# Fitting a helical minibinder to NhaP2

A helix presents a regular row of side chains, and the chemical problem here was to match such rows to an irregular surface of helix, strand and loop. The site, on the Pseudomonas K(+)/H(+) antiporter NhaP2, mixed hydrophobic side chains, charged groups and exposed backbone. The binder had 88 residues.

Target sequence: MFSQAPQRGLDLRFFGDFVLEGDAQLGAVSALYGLKLEGIDPDMPLSRFITQKVGGAPVVGDQVEWNNTIWTVAVMDGNKIGKVGVRFPEGSRPGPGLFL

Starting binder: SPFLSAIEKVLEALLAELERTMDPDDFKIYARIIRRNLQVVRGLAQANPSKAVVDVFRGYLRILHDNLVSFHGNTPALEELKRVLDSN

This is the structural model for those sequences.
């Protein structure tokens, strides 16, 4: 019954442990996973933050490392990031209080 | 939080259901994802999170739900997950 080939577009198996909406606020995302957010506007949308880290026009598959975590552009919404994949290191325990 | 408690229970049920019904190689991948979500929801339940934090997690769970329905098909556990996500 299951497809053996990866589906184009959103595929949780390729984009990490979680996929988040690009308009999620960085402060809430950081609190959810226990990540340090120092000197960065907590109200900034995740999409804007990742775009700044990519340093150009983002495309699906672009990856950045932040807080020892891999952030991948999973879905574009026009010319902005619609969804972001998040992959934590093996053995890590993401969640409130991990780094806080 | 009745929401976080309900999510924990349904994710546990989903994990058990998928172990019985999903191809073993696919289950290995999705089990890792669901177990990490169980860790997060258990942590949230202890942390008394703000609405904004819960809303980010709810948004992700909707994405997970939609992906699993598309990939694997709808199931009783996935129907219950949708009900809990929509119950706010």
């Amino acid at each position: 019954m299951f497809s053996q080939a990866p589906q184009r577009g959103l595929d949780l198996r390729f984009f990490g442990d979680f996929v988040l909406e690009g308009d999620a606020q960085l402060g809430a995302v950081s609190a959810l996973y226990g990540l340090k957010l120092e000197g960065i506007d907590p109200d900034m949308p995740l999409s804007r933050f990742i775009t700044q880290k990519v340093g150009g026009a983002p495309v699906v598959g672009d990856q950045v490392e932040w807080n020892n975590t891999i952030w991948t552009v999973a879905v574009m919404d026009g010319n902005k990031i619609g969804k972001v994949g998040v992959r934590f290191p093996e053995g890590s325990r993401p969640g409130p209080g991990l780094f806080l | 939080s009745p929401f976080l408690s309900a999510i924990e229970k349904v994710l546990e049920a989903l994990l058990a259901e998928l172990e019985r019904t999903m191809d073993p190689d696919d289950f290995k991948i999705y089990a890792r994802i669901i177990r990490r979500n169980l860790q997060v929801v258990r942590g949230l339940a202890q942390a008394n999170p703000s609405k904004a934090v819960v809303d980010v997690f709810r948004g992700y769970l909707r994405i997970l739900h939609d992906n699993l329905v598309s990939f694997h098909g709808n199931t009783p556990a996935l129907e219950e997950l949708k009900r809990v996500l929509d119950s706010n």

All structures and effects on binding came from computational prediction, and none was measured.

At the start, the binder's second helix ran past target Arg13, Asp17, Phe18 and Pro96, while its third lay against target Val19, Ala28 and Leu32. Each variant was built on the best design so far, called the reference, and compared with it. Substitutions always refer to the binder.

## Asp23Glu

With Asp23Glu, predicted binding stayed put. Neither acid made a lasting target contact from this loop, so the extra methylene had little to act on. The starting design remained the reference.

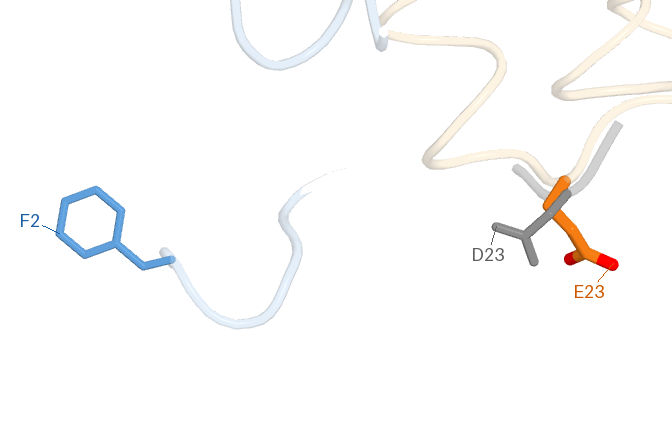
Asp23Glu near target Phe2, with the old side chain in gray, the new one in orange and target residues in blue. These views use one predicted model apiece and draw its polar contacts as dashes; only those that persist from model to model count as bonds in the text.

## Leu64Phe

Leu64Phe was favorable for predicted binding and entered the reference. Leucine had only grazed target Leu12, and phenylalanine made no persistent target contact. Elsewhere, binder Ile33 gained packing on target Leu12 and binder Val56 on target Val29, although some contacts with target Arg13 lapsed. The ring may have acted indirectly, by adjusting how the helices sat.

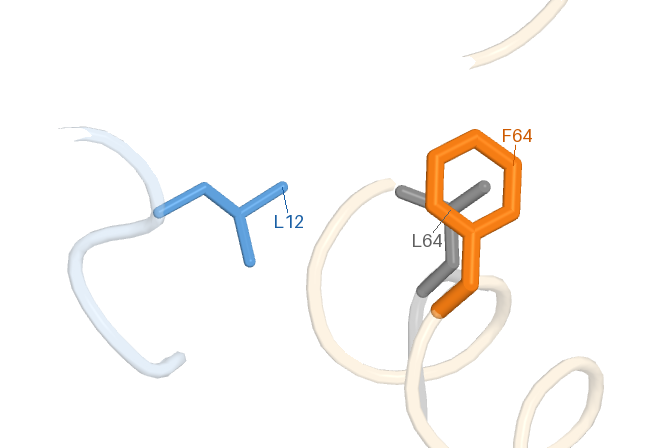
Leu64Phe with target Leu12.

## Arg32Asp

What Arg32Asp produced in the model was weaker binding, and it was discarded. Arginine had formed a salt bridge with target Asp17, whereas aspartate found no partner. Besides removing that pair, the substitution placed negative charge near a target carboxylate, a plausible source of repulsion.

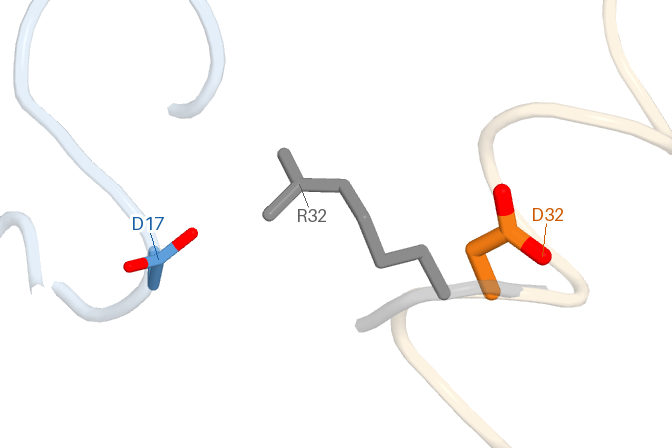
Arg32Asp with target Asp17.

## Ser70Gly

Under Ser70Gly, computed binding held steady. Serine had no regular contact, and glycine merely brushed target Arg8, suggesting a peripheral position. Binder Arg36 gained a hydrogen bond to target Ser92, but the reference stood.

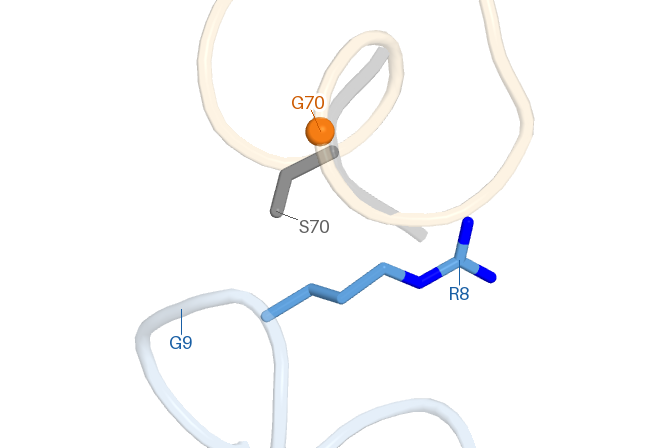
Ser70Gly with target Arg8 and Gly9.

## Gly43Trp

Adding Gly43Trp was predicted to weaken binding. Glycine had lain just within reach of target Pro96. The indole reached target Leu98, but binder Leu44 lost its packing on target Pro96, and binder Val40 on target Leu32. So large a ring probably propped the surfaces apart, and it was not kept.

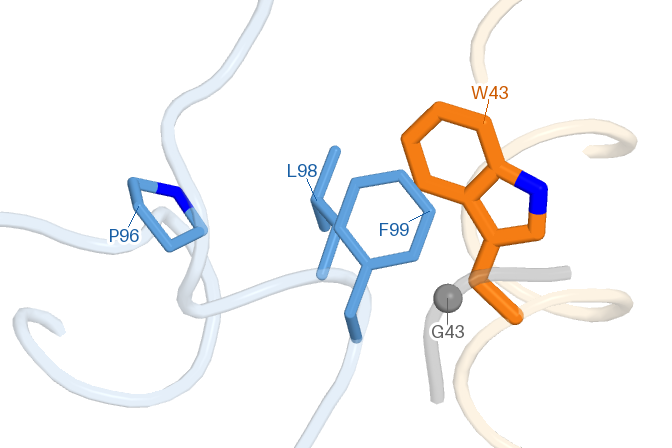
Gly43Trp with target Pro96, Leu98 and Phe99.

## Tyr60Lys and Asn67Gln

Together, Tyr60Lys and Asn67Gln registered as flat in predicted affinity. Tyrosine had rested on target Phe18, Val19 and Leu20; lysine lay on target Phe18, Leu20 and Tyr33, presumably using its methylene chain in place of the ring. Binder residue 67 moved from target Gly9 and Leu10 to Leu12. The separate effects were unresolved, and neither substitution was retained.

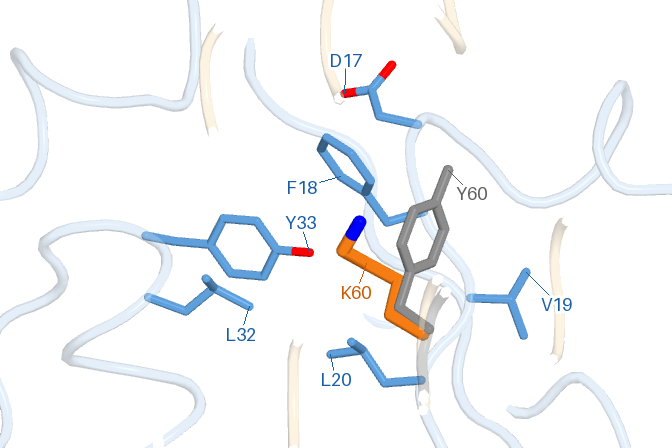
Tyr60Lys with target Phe18, Val19, Leu20 and Tyr33.

## Asn67Asp

For Asn67Asp, modelled binding stayed where it was. Asparagine's packing on target Gly9 and Leu10 gave way to a hydrogen bond with the backbone of target Leu12, while the new carboxylate came close to target Asp11. Bond and repulsion may have offset each other. The reference kept asparagine.

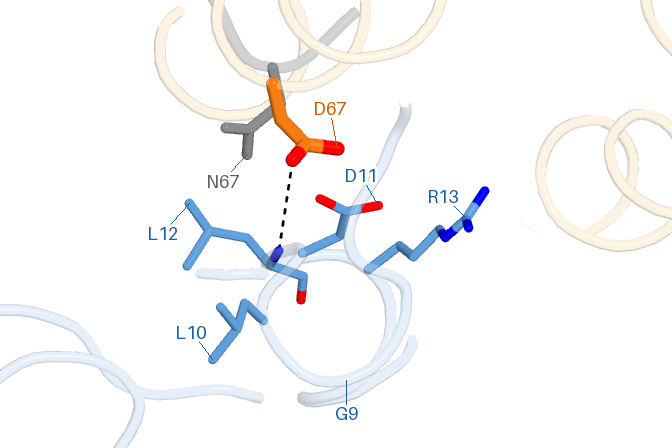
Asn67Asp with target Gly9, Leu10, Asp11 and Leu12.

## Leu44Lys and Ala47Val

The pair Leu44Lys and Ala47Val was unfavorable for predicted binding and was dropped. Leucine had spanned target Leu32 and Pro96. Lysine still touched target Leu32 and hydrogen-bonded to the backbone of target Ala31, but left the proline, as did binder residue 47. Binder Val40, Val53 and Val56 also lost packing. A charge may have suited this hydrophobic patch poorly, though the new valine could have shared the blame.

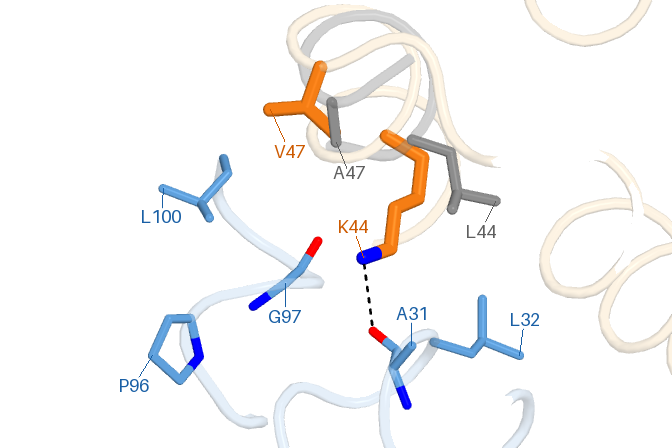
Leu44Lys and Ala47Val with target Ala31, Leu32 and Pro96.

## Val56Asn

Val56Asn produced far weaker predicted binding and was rejected. Valine had nestled among target Ala24, Ala28, Val29 and Leu32. With asparagine, the complex could not be modelled reliably, so no new contacts could be assigned. An amide gives up hydrogen bonds to water on burial, and these hydrocarbon side chains probably offered nothing in return.

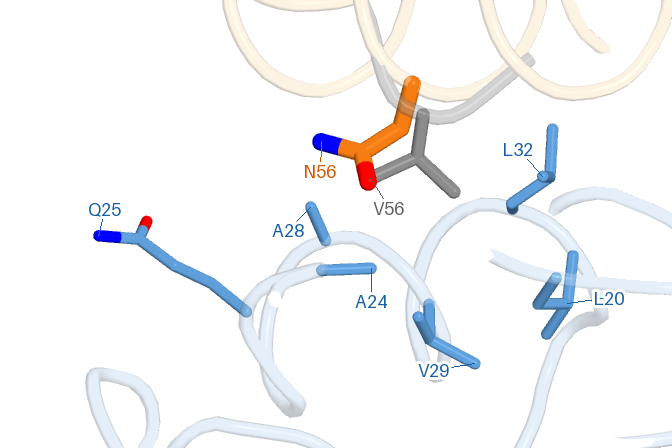
Val56Asn with target Ala24, Ala28, Val29 and Leu32.

## Ile33Arg

With Ile33Arg, computed binding deteriorated relative to the reference, which kept isoleucine. Arginine preserved the packing on target Leu12 and added hydrogen bonds to the backbone of target Leu12 and Gly16. These contacts did not explain the decline. One possibility was the cost of stripping water from a charged group.

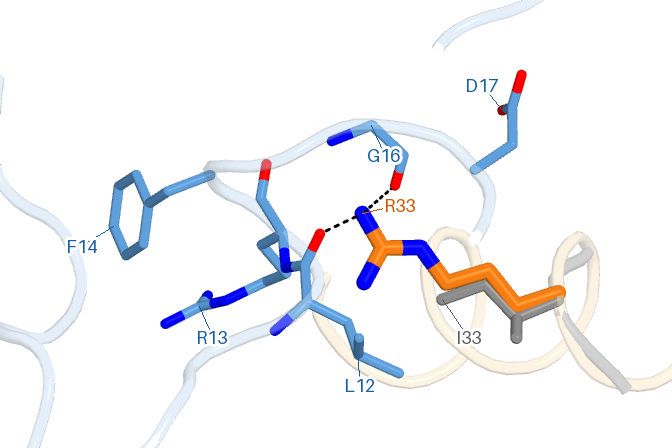
Ile33Arg with target Leu12, Arg13, Gly16 and Asp17.

## Phe64Glu

Introducing Phe64Glu was expected to make binding weaker, and phenylalanine stayed. Neither residue held a steady target contact, yet the binder shifted. Its Arg32 and Arg36 lost their salt bridges to target Asp17, and its Ile33 left target Leu12. This again suggested an indirect role, with a hydrophobic residue at position 64 supporting the binder's placement.

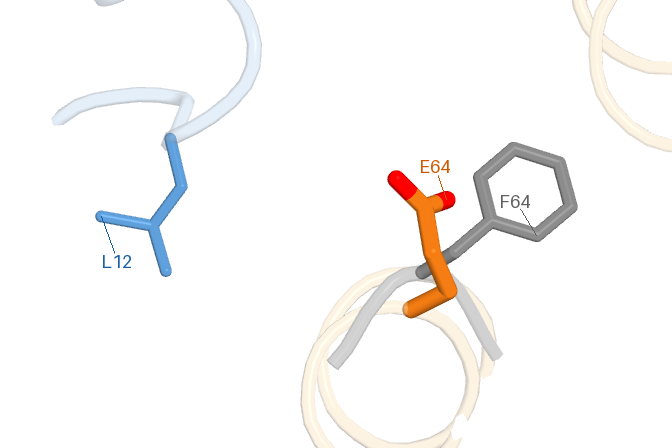
Phe64Glu with target Leu12.

## Gly43Ala and Asn48Ser

Gly43Ala with Asn48Ser registered a rise in predicted affinity, and both joined the reference. Alanine's methyl group packed on target Pro96, which glycine had only skimmed, while binder residue 48 stayed clear of the target in either form. A small group may have filled space that could not take tryptophan, and alanine also favors helices. Neither substitution was tested alone, however, so the gain belonged to the pair.

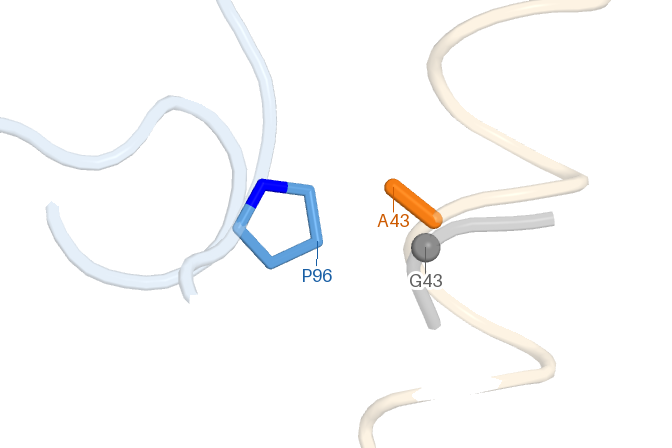
Gly43Ala with target Pro96.

## Ala43Glu and Ala47Gly

On combining Ala43Glu and Ala47Gly, predicted binding stayed level. Glutamate kept the packing on target Pro96, perhaps because its flexible chain could turn the charge toward solvent. Glycine gave up alanine's contact with target Leu100. The reference retained both alanines.

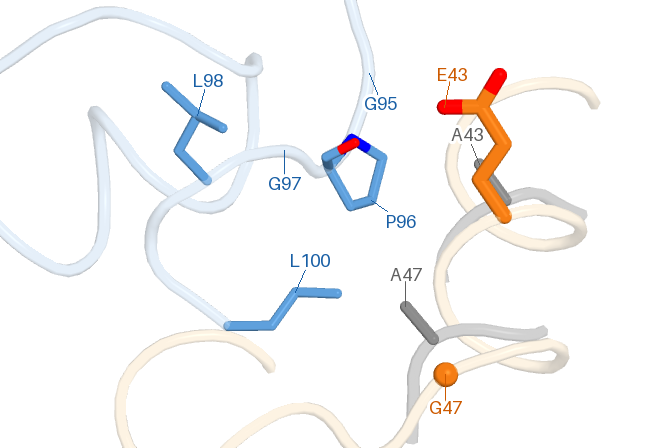
Ala43Glu and Ala47Gly with target Pro96, Leu98 and Leu100.

## Tyr60Ser

Tyr60Ser was strongly favorable for predicted binding and was carried forward. Tyrosine had packed on target Phe18 and Val19; serine instead hydrogen-bonded to the backbone of target Val19. Binder Asp26 regained its salt bridge with target Arg13, and binder Arg36 gained packing on target Phe18 and a hydrogen bond to the backbone of target Pro89. A short hydroxyl side chain may have let the helices settle against the strand in a way that the longer tyrosine and lysine did not.

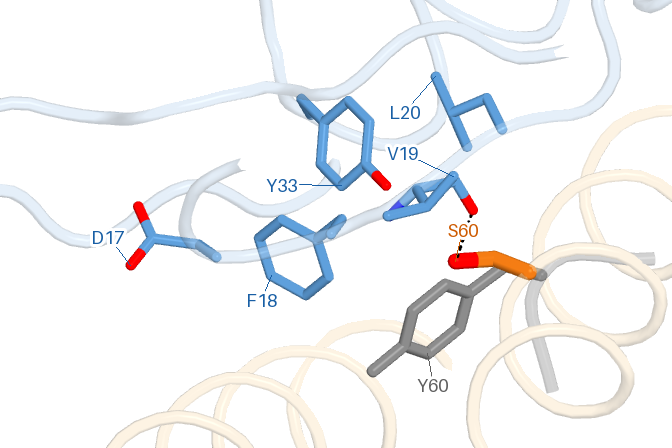
Tyr60Ser with target Phe18, Val19 and Tyr33.

## Arg32Asn

What Arg32Asn produced was essentially unaltered computed binding, so arginine remained. Salt bridges with target Asp17 and Glu90 disappeared, but so did an unfavorable approach to target Arg87, and asparagine made no lasting contact. Although the reference had since changed, this suggested that Arg32Asp had suffered more from its negative charge than from losing arginine.

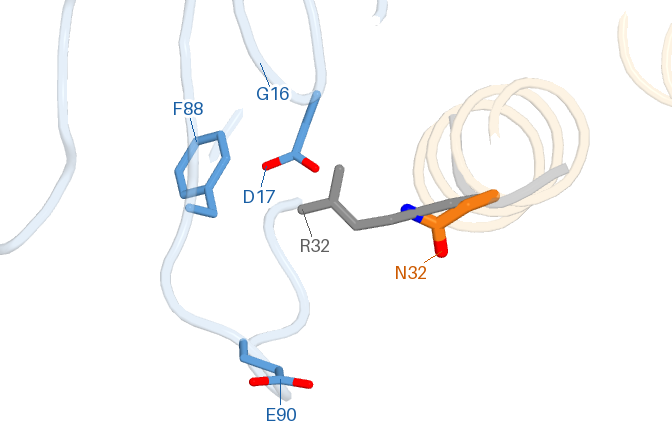
Arg32Asn with target Asp17 and Glu90.

## Ile33Gln and Asn67Ile

With Ile33Gln and Asn67Ile, modelled binding held even with the reference, and neither was adopted. Glutamine kept the contact with target Leu12, reached target Asp17 and formed the backbone hydrogen bonds seen with arginine, but without a charge. Isoleucine at position 67 preserved packing on target Leu10 and Leu12 while forfeiting a hydrogen bond to the former's backbone. Opposing effects could have been hidden within the pair.

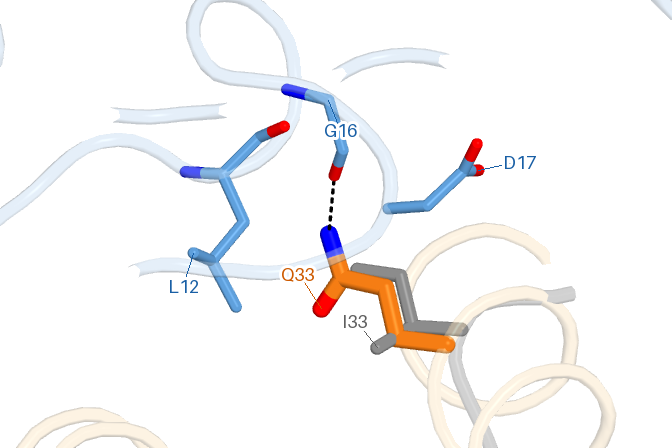
Ile33Gln with target Leu12, Gly16 and Asp17.

## Ala52Glu

Adding Ala52Glu was predicted to make no real difference to binding. Both residues made only glancing contact with target Ala28, so the carboxylate probably remained in water at the rim. The reference was unchanged.

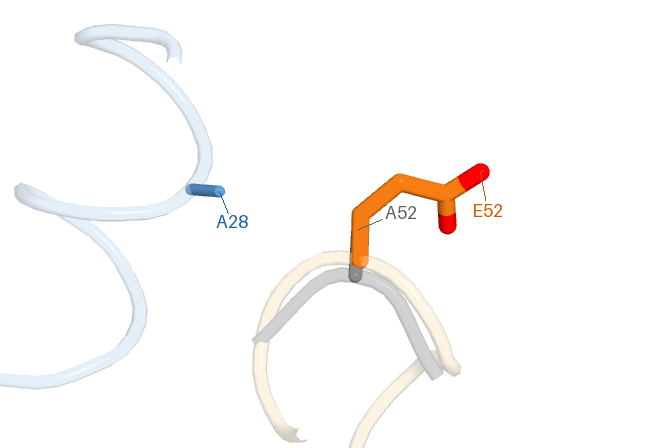
Ala52Glu with target Ala28.

## Val40Ile

Val40Ile registered no appreciable change in predicted affinity and was not kept. Isoleucine retained valine's packing on target Phe18 and reached target Tyr33. Meanwhile, binder Arg36 and Asn67 lost hydrogen bonds to the target backbone, possibly cancelling the benefit.

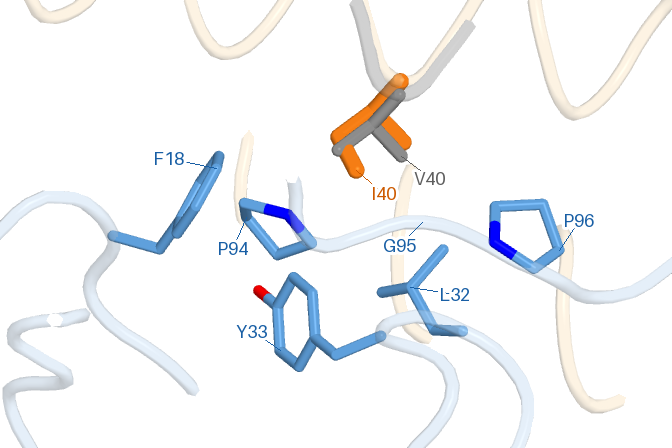
Val40Ile with target Phe18 and Tyr33.

## The resulting design

The best design carried Gly43Ala, Asn48Ser, Tyr60Ser and Leu64Phe. It was predicted to bind far better than the starting design, with a confidently modelled interface.

Final binder: SPFLSAIEKVLEALLAELERTMDPDDFKIYARIIRRNLQVVRALAQASPSKAVVDVFRGSLRIFHDNLVSFHGNTPALEELKRVLDSN

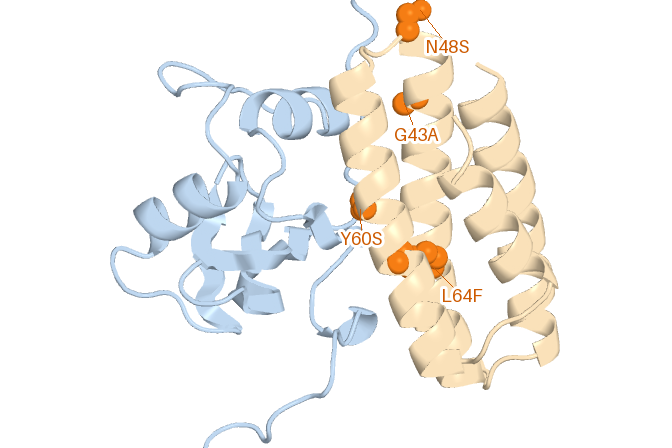
The final complex, with the target in pale blue, the binder in pale orange and side chains that differ from the start as orange spheres.

## What this target asks of a binder

The predictions favored hydrophobic side chains against the target helix, with binder Val56 on target Ala24, Ala28 and Leu32, supported by binder Val53, Phe57 and Leu44. Beside the target strand, they favored a small hydroxyl side chain at binder position 60, bonded to the backbone of target Val19. Binder position 64 did best with phenylalanine, apparently for largely indirect reasons. Alanine at binder position 43, adopted together with Ser48, fitted against target Pro96, and valine or isoleucine at binder position 40 covered target Phe18.

Among the polar contacts, binder Arg36 engaged target Asp17 and the loop around target Pro89 and Ser92, while binder Asp26 paired with target Arg13, although neither binder residue was varied. Binder positions 23, 52, 67 and 70 tolerated the replacements tried, and position 32 accepted a neutral amide.

The predictions argued most strongly against a polar amide at binder position 56. They also disfavored acids at positions 32 and 64, arginine at 33, tryptophan at 43, and lysine at 44 combined with valine at 47. An added hydrogen bond or packing contact did not by itself improve predicted binding, which seemed to depend on how well the rest of the interface accommodated it.